# A minibinder against an ASCH domain from a Chloroflexota bacterium

A leucine in a surface loop is the most distinctive residue of this site, with two helices and the tail of the starting binder gathered around it. It belongs to an ASCH domain-containing protein from a Chloroflexota bacterium, here the target of a 79-residue minibinder. However plausible they seem, the structures and binding effects described below are computed predictions, and none has been measured.

Target sequence: MRALSLRQPWASMVADGRKTIETRTWRTNYRGPLAIHASARPHDDLPTGGIIAIARLYDCRLMEAADEDAACIALHEGAYAWLLADVQPVELIPCKGMLGLWTPSDEIERLAEIRVGVRFSRNHLIA

Starting binder: QNEEAQRAFRAVLRGLAELAERLKRAGRSKAEIVAELRAFIEREAAGLSPQKRGALDELVDIVEYNDDWTPEDLFPPDQ

Backbone model:
């Protein structure tokens, strides 16, 4: 499982299903479970400093004008749309965020699996 | 063009991360490090779009709001 840190209120908007596209100025080839980490920066009484949802990243492409509503932001030059589906809100799993697309510890991943009731794929099981 | 702009932006982001690392290794306080990072952004990134500045601000957030941050938290992986 990979993770991406978002500031509030955007992290909660993903968890609530209102924001189904995250935007970044960089792209990824990763597809699969994506932990939505609310960055530690305070914002009202919204949860921060941990994972608050698990989504499925199923596509990453240049942003288009039609993406504005789902992304909750106006189209801007050089933006990549990260398309999210199957969002499962979870009770905050406290953990430190990292810059970019990062991999939570095995402990944090197991906690996320328990809270969503799903086992994420493991690469070493294929070997 | 767009690739050149992305490379230039990544250089600014990496420079910001390296500055944070240097200051941490020098024993500077969190408040001092955050102040220096914000000053760097004002000098090097004043004309950036809100979205590109957001990536720089995310780095500062990691330093400012996490007591246990390490330099490895600030270097984005290649995608």
């Amino acid at each position: 499982m990979r993770a991406l840190s978002l500031r509030q209120p955007w992290a909660s908007m993903v968890a609530d299903g209102r924001k189904t596209i995250e935007t970044r100025t960089w792209r990824t080839n990763y597809r699969g479970p994506l932990a939505i980490h609310a960055s530690a920066r305070p914002h009202d009484d919204l949860p921060t400093g941990g994972i608050i949802a698990i989504a499925r990243l199923y596509d990453c492409r240049l942003m288009e004008a039609a993406d504005e509503d789902a992304a909750c932001i106006a189209l801007h030059e050089g933006a990549y749309a990260w398309l999210l589906a199957d969002v499962q809100p979870v009770e905050l799993i406290p953990c430190k965020g990292m810059l970019g697309l990062w991999t939570p510890s095995d402990e944090i991943e197991r906690l996320a699996e328990i809270r969503v009731g799903v086992r994420f794929s493991r690469n070493h099981l294929i070997a | 063009q767009n690739e050149e702009a992305q490379r230039a932006f990544r250089a600014v982001l990496r420079g910001l991360a390296e500055l944070a690392e240097r200051l941490k290794r020098a024993g500077r306080s969190k408040a001092e490090i955050v102040a220096e990072l914000r000053a760097f952004i004002e000098r090097e990134a004043a004309g950036l779009s809100p979205q590109k500045r957001g990536a720089l601000d995310e780095l500062v957030d990691i330093v400012e709001y996490n007591d246990d941050w390490t330099p490895e938290d600030l270097f984005p992986p290649d995608q």

That leucine, target L99, meets binder L13 from helix 1, E58 and I62 from helix 3, and D73 and P76 from the tail. Helix 3 also runs past target T25, H76 and the arginines R7, R24 and R41, while the loop that follows it reaches target K96. All mutations are in the binder, and each mutant is made from and compared with the running best, initially the starting design.

## The tail and the end of helix 3

The first mutant is F9→S/E72→I/Q79→H. F9 in helix 1 grazes target T25, and in the tail E72 brushes target M98 while Q79 lightly touches R2, W26, T28 and L101. Predicted affinity is about the same, and the starting design stays. H79 rests against target L101, I72 still brushes M98 and S9 has no steady partner, while binder K52 loses target T25. Small gains and losses may be cancelling.

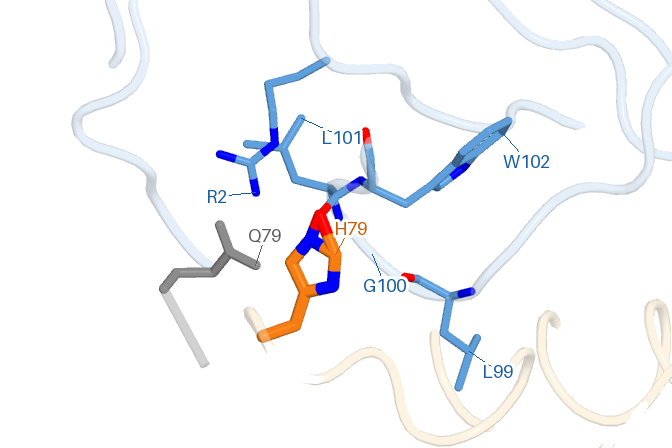
Q79→H near target L99, G100, L101 and W102, with the old binder laid onto the new pose, the old side chain gray, the new one orange and target residues blue. The close-ups each come from a single predicted structure, whose polar contacts are dashed; only those that persist from model to model count as bonds in the text.

D73→E lengthens a tail residue that lies against target K96 and M98, forms a salt bridge with K96 and shares a backbone hydrogen bond with L99. The mutant is far less likely to bind, by the model, and is discarded. No reliable complex emerges. Since the charge is conserved, the reach and shape of aspartate probably matter.

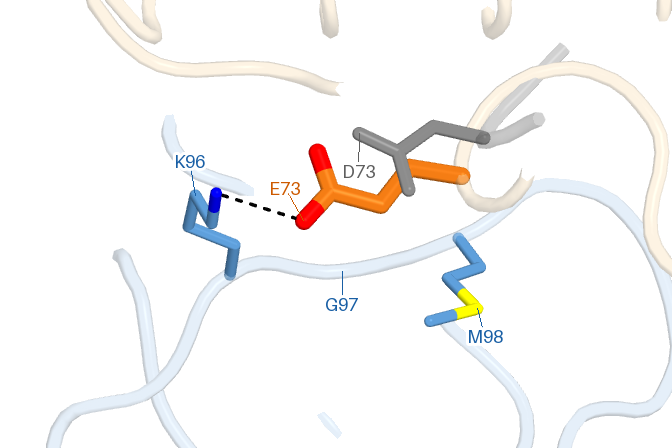
D73→E beside target K96, G97 and M98.

Y65→F removes the hydroxyl from a helix 3 ring that covers target A40, R41 and P42. The prediction is level with the running best, which is retained. Phenylalanine covers the same residues, although binder K52 again loses target T25. The hydroxyl appears dispensable.

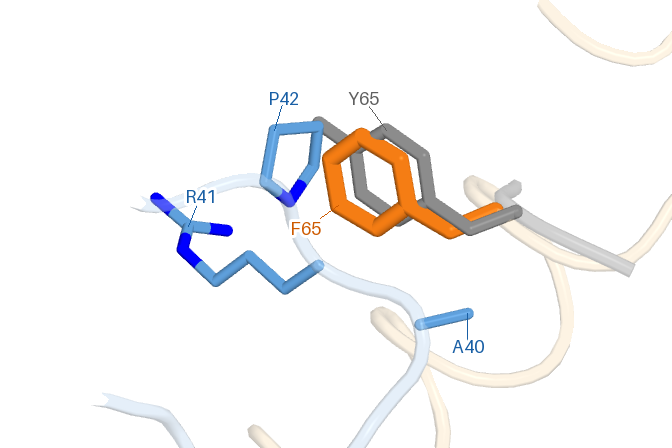
Y65→F beside target A40, R41 and P42.

D57→R/Y65→N/D73→F changes that ring, the aspartate paired with target K96, and D57 in helix 3, which skims target R7. It comes out far behind in the prediction and is dropped. With no dependable pose, the causes cannot be separated. Placing arginine near arginine, removing the ring and losing the salt bridge could each contribute.

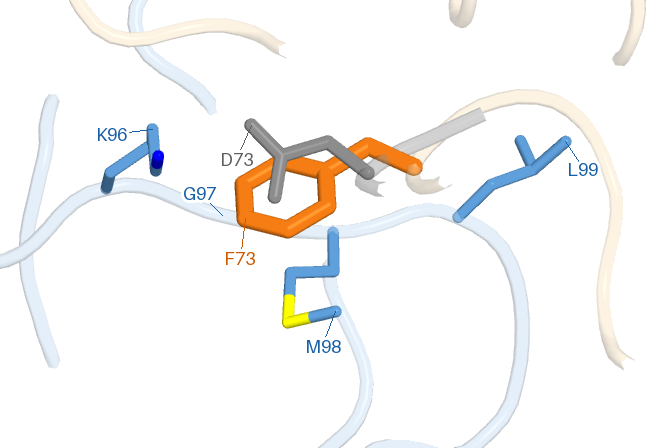
D73→F near target K96, G97, M98 and L99, with the mutant laid onto the earlier design's pose.

D68→S alters a loop residue whose backbone hydrogen-bonds to target K96. Predicted affinity is lower, so aspartate stays. Serine preserves the hydrogen bond, which suggests that the side chain matters separately, perhaps by supplying negative charge near the lysine or by shaping the loop.

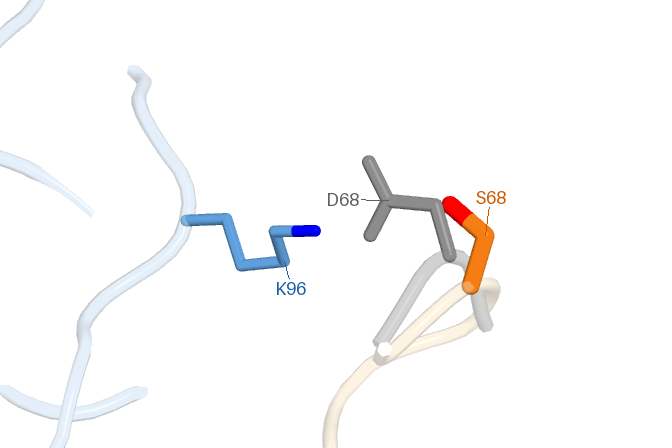
D68→S beside target K96.

## Helix 1 and the face of helix 3

R10→F replaces a helix 1 residue with no steady target contact. By the model, the mutant is about as likely to bind as the running best, and it is not adopted. The ring finds no lasting partner either. Binder Q6 loses its hydrogen bond to the backbone of target T25, apparently at little cost.

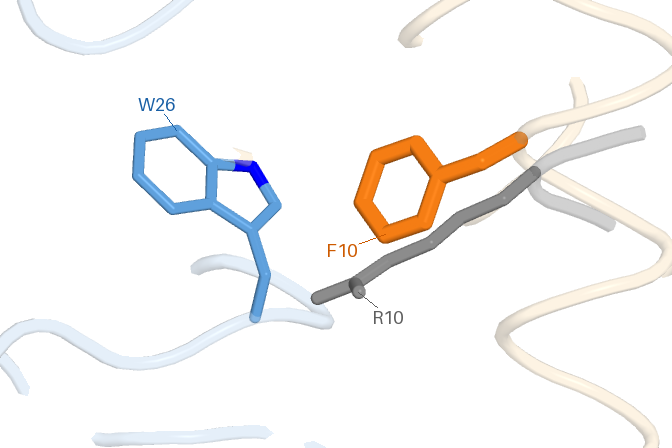
R10→F near target W26.

F9→H/D57→E/Y65→D combines changes at the light contacts with target T25 and R7 with replacement of the ring over A40, R41 and P42. This mutant falls behind in the prediction and is set aside. E57 gains a salt bridge with target R7, but D65 touches only A40, H9 has no steady contact, and binder Q6 loses its hydrogen bond. The new ion pair may not make up for the lost aromatic cover, though no mutation is tested alone here.

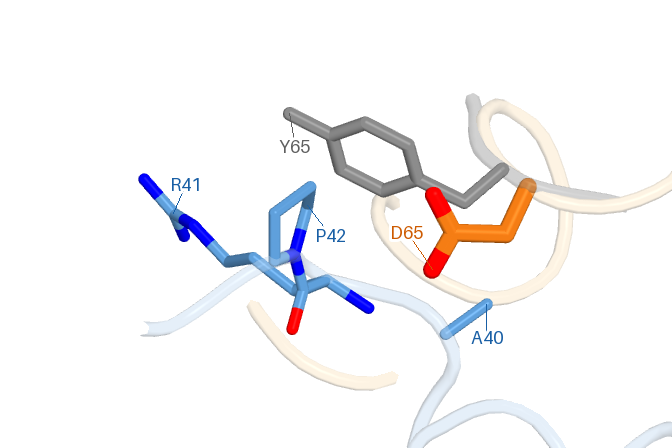
Y65→D beside target A40, R41 and P42.

In N2→S/Q6→Y/I62→F, N2 has no steady partner, Q6 hydrogen-bonds to target T25, and I62 nestles against target M98 and L99. Predicted affinity is much lower, and the running best stands. The model cannot place the binder with confidence. Crowding by phenylalanine at position 62 is plausible, but the tyrosine or serine could share responsibility.

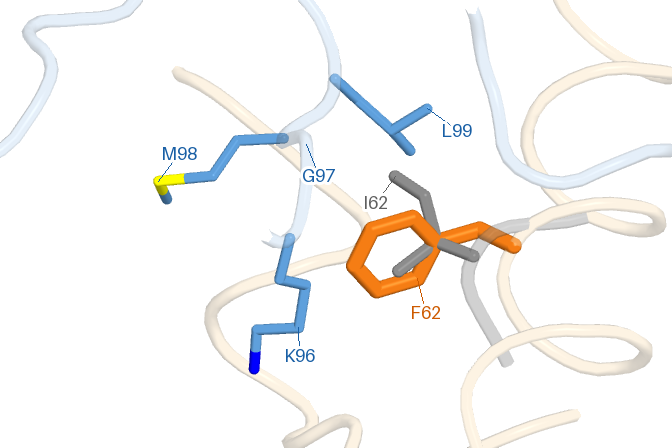
I62→F beside target K96, G97, M98 and L99.

N2→E/Q51→M/Q79→M changes the uninvolved N2, the helix 3 glutamine that leans on target H76, and the lightly engaged terminal glutamine. The mutant comes out ahead in the prediction and becomes the running best, carrying all three mutations forward. M51 spreads across target T23, R24, T25, H76 and A79, and M79 settles against target W26 and G100. E2 sits near the like charge of target E77. The flexible, nonpolar methionines probably account for the gain by covering more surface, although their shares are unknown.

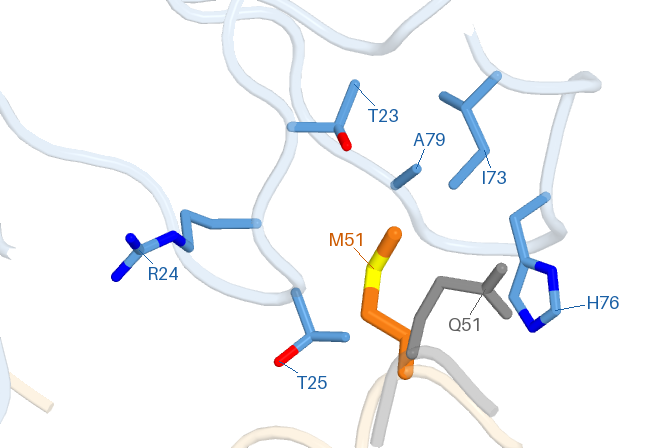
Q51→M among target T23, R24, T25, I73, H76 and A79.

D61→Q/I62→V/Y65→E acts on one face of helix 3. D61 forms salt bridges with target R7 and R41, I62 meets M98 and L99, and Y65 covers the stretch from A40 to P42. By the model, binding is far less likely, and none of these is kept. No trustworthy pose remains to inspect, but removing a complementary charge along with nonpolar bulk could undermine the whole face.

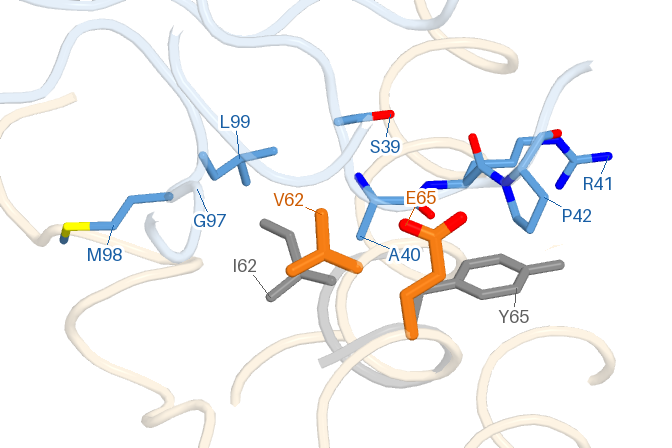
Y65→E and I62→V near target A40, R41, P42, M98 and L99, with the mutant laid onto the earlier design's pose.

M51→Q/L59→Y/M79→Q restores the glutamines at the target H76 and W26 patches and enlarges L59, which in the running best touches target L99. The mutant trails far behind in the prediction and is rejected, having no well-defined pose. The starting design docks with both glutamines, so suspicion falls on a tyrosine too bulky for the space beside L99, though its effect is not isolated.

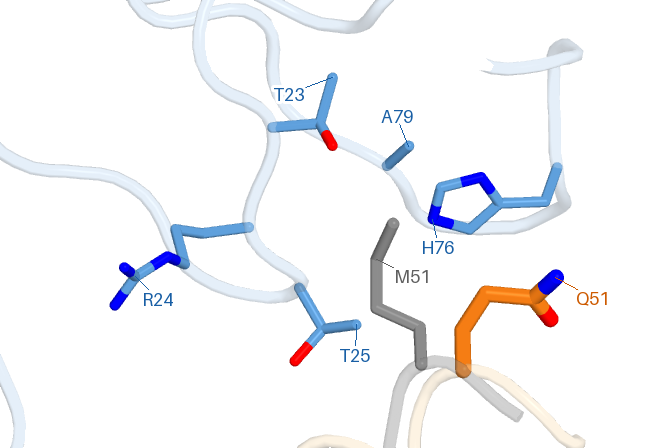
M51→Q among target T23, R24, T25, H76 and A79.

## Around the target's K96–L99 loop and T25

D73→Y puts an aromatic ring in place of the aspartate that engages target K96, M98 and L99. Predicted affinity drops, and D73 is retained. Tyrosine keeps the contacts with K96 and M98 and the backbone bond to L99, but cannot form the salt bridge. Binder D68 trades its backbone bond to K96 for a salt bridge, which may partly compensate.

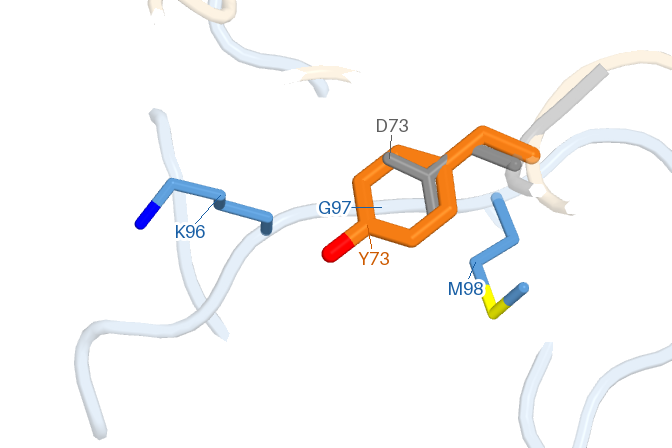
D73→Y beside target K96, G97 and M98.

Q6→V changes a helix 1 residue that by now only grazes target T25. The mutant is less likely to bind, by the model, and is not carried forward. Valine makes no steady contact. So faint a lost contact explains little, and valine's poorer fit to a helix may contribute.

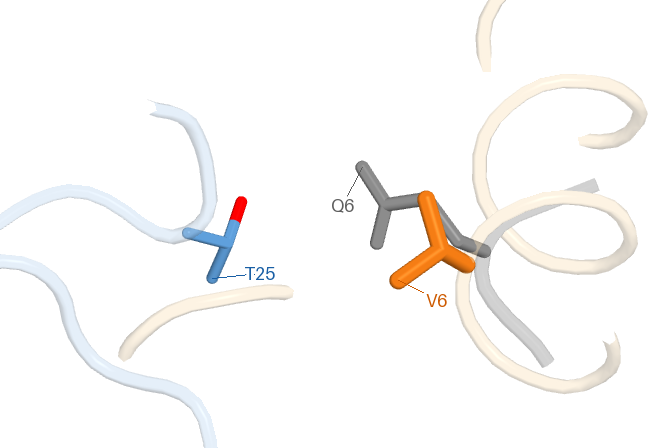
Q6→V near target T25.

D73→G removes the side chain that pairs with target K96 and lies against M98. Predicted affinity falls sharply, leaving the running best in place. The binder has no credible docked position. Glycine could in principle still make the backbone bond to target L99, so lost side-chain contacts or a looser loop are the likelier causes.

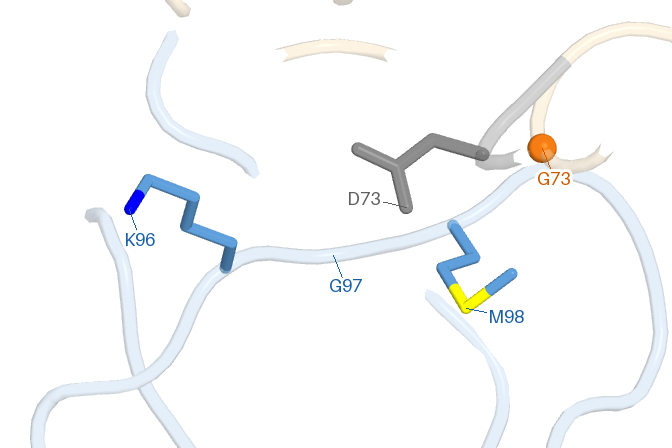
D73→G beside target K96, G97 and M98.

P76→G replaces a tail proline that rests on target L99. This mutant comes out far ahead in the prediction and becomes the running best. G76 only brushes L99, so its own contacts do not explain the gain. Glycine may free the tail to settle more favorably, an idea consistent with binder M79 now reaching target L99 as well as W26 and G100.

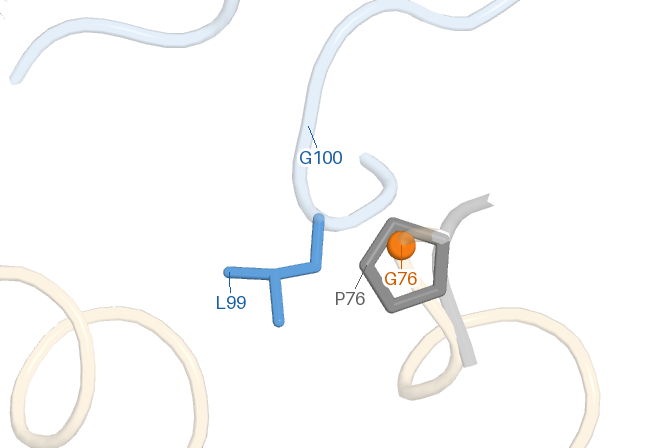
P76→G beside target L99 and G100.

E72→I, now on its own, changes the tail glutamate that lightly touches target M98. The model finds it far less likely to bind, and glutamate stays. No convincing pose is obtained, which that slight contact does not explain. The same mutation was tolerated in the first mutant, so its effect seems to depend on the surrounding sequence.

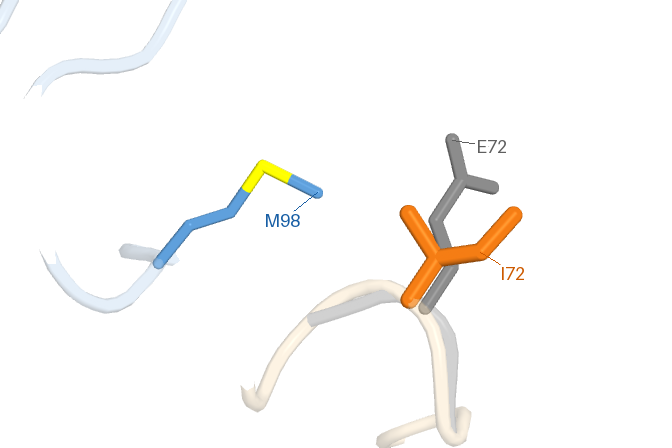
E72→I near target M98.

## The arginine patches and the surroundings of L99

K52→Y/D61→Q/Y65→D alters the lysine against target T25, the aspartate bridging target R7 and R41, and the ring over A40, R41 and P42. Predicted affinity is far lower, and the mutant is discarded. Its placement is too uncertain to yield contacts. As in the other mutant containing Q61, losing the salt bridges and the ring together is a likely cause, but Y52 may also contribute.

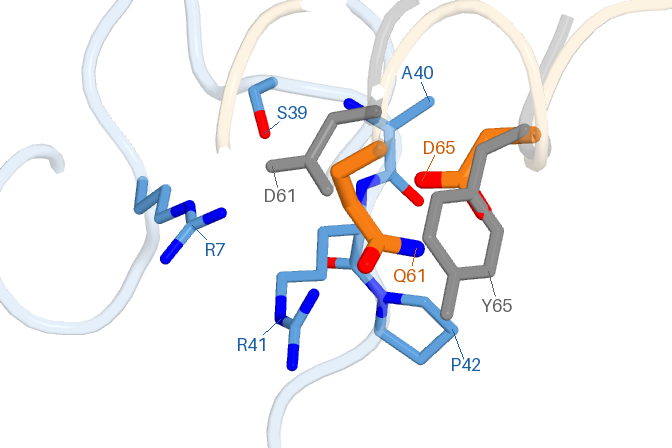
Y65→D and D61→Q near target R7, S39, A40, R41 and P42, with the mutant laid onto the earlier design's pose.

D78→W enlarges a tail residue that skims target W26, R27 and L101. It finishes far behind the running best in the prediction and is not kept. Tryptophan finds no steady partner. Binder E58 also loses its salt bridge with target R24, D73 loses target M98, and M79 loses target L99. The bulky ring, or the missing charge, seems to unsettle the tail and its neighbors.

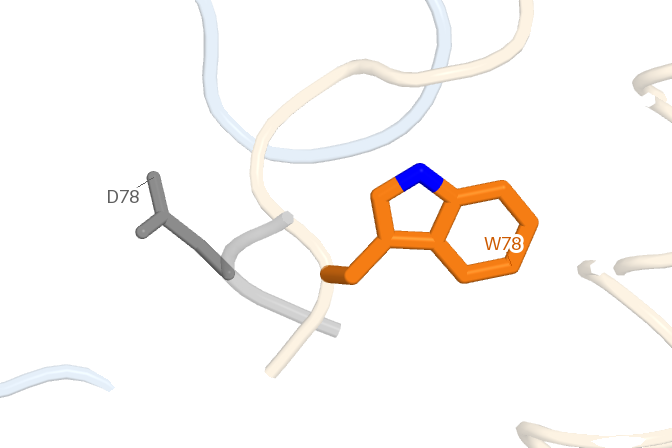
D78→W, with the old binder laid onto the new pose and no target residue close enough to be drawn.

L13→E introduces a charge where helix 1 meets target L99. Binding becomes far less likely, by the model, so leucine remains. E13 makes no steady target contact, and binder M79 loses target G100. A carboxylate is probably a poor neighbor for this nonpolar patch and may also disturb the binder's own packing.

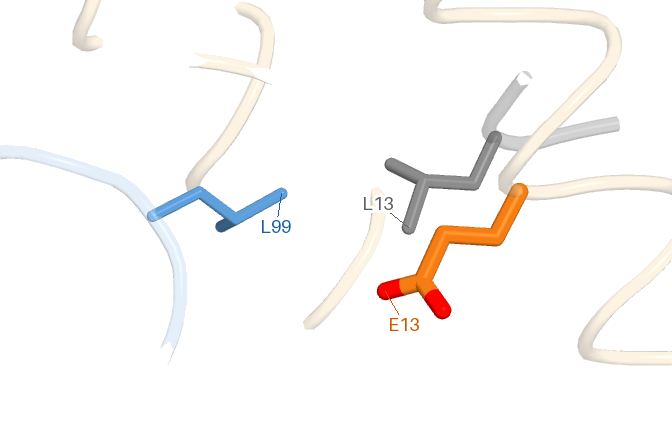
L13→E near target L99.

## The interface as a whole

The best design overall carries N2→E/Q51→M/P76→G/Q79→M. Its predicted affinity is far higher than that of the starting design, and its interface is modelled with confidence.

Final binder: QEEEAQRAFRAVLRGLAELAERLKRAGRSKAEIVAELRAFIEREAAGLSPMKRGALDELVDIVEYNDDWTPEDLFGPDM

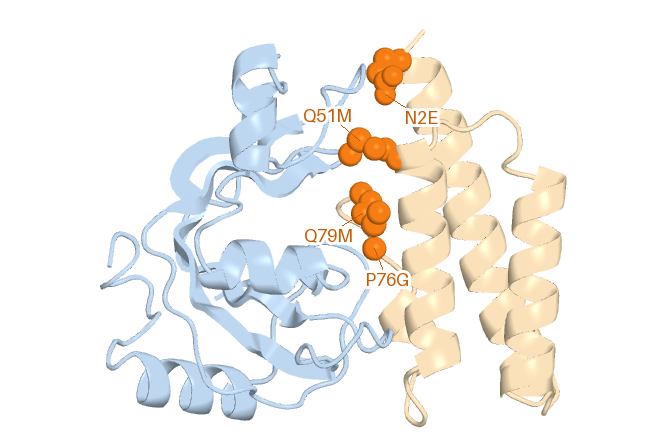
The whole final complex, with the target pale blue, the binder pale orange and the side chains that differ from the start as orange spheres.

The predictions favor a nonpolar collar around target L99, formed by binder L13, L59 and I62. They also favor methionine at binder position 51, spanning target T23 to T25, H76 and A79, and at position 79, against W26, L99 and G100, though these were introduced together. The tail does best with glycine in place of proline at position 76.

Around that collar, the favored design meets the target's positive charges with acids: binder E58 at R24, D61 at R7 and R41, and D73 at K96, with D68 nearby. Aspartate at position 73 is preferred to every alternative tried, even glutamate. Position 65 appears to need an aromatic ring over target A40, R41 and P42, and tyrosine and phenylalanine serve about equally.

The predictions argue against a negative charge at binder position 13, valine at 6 and serine at 68. Less certainly, because they came with other mutations, they discourage aromatic bulk at 59 or 62 and neutralizing D61. They also caution against treating lightly contacting tail acids as spare, since isoleucine at 72 and tryptophan at 78 each greatly lower the predicted affinity of the best design.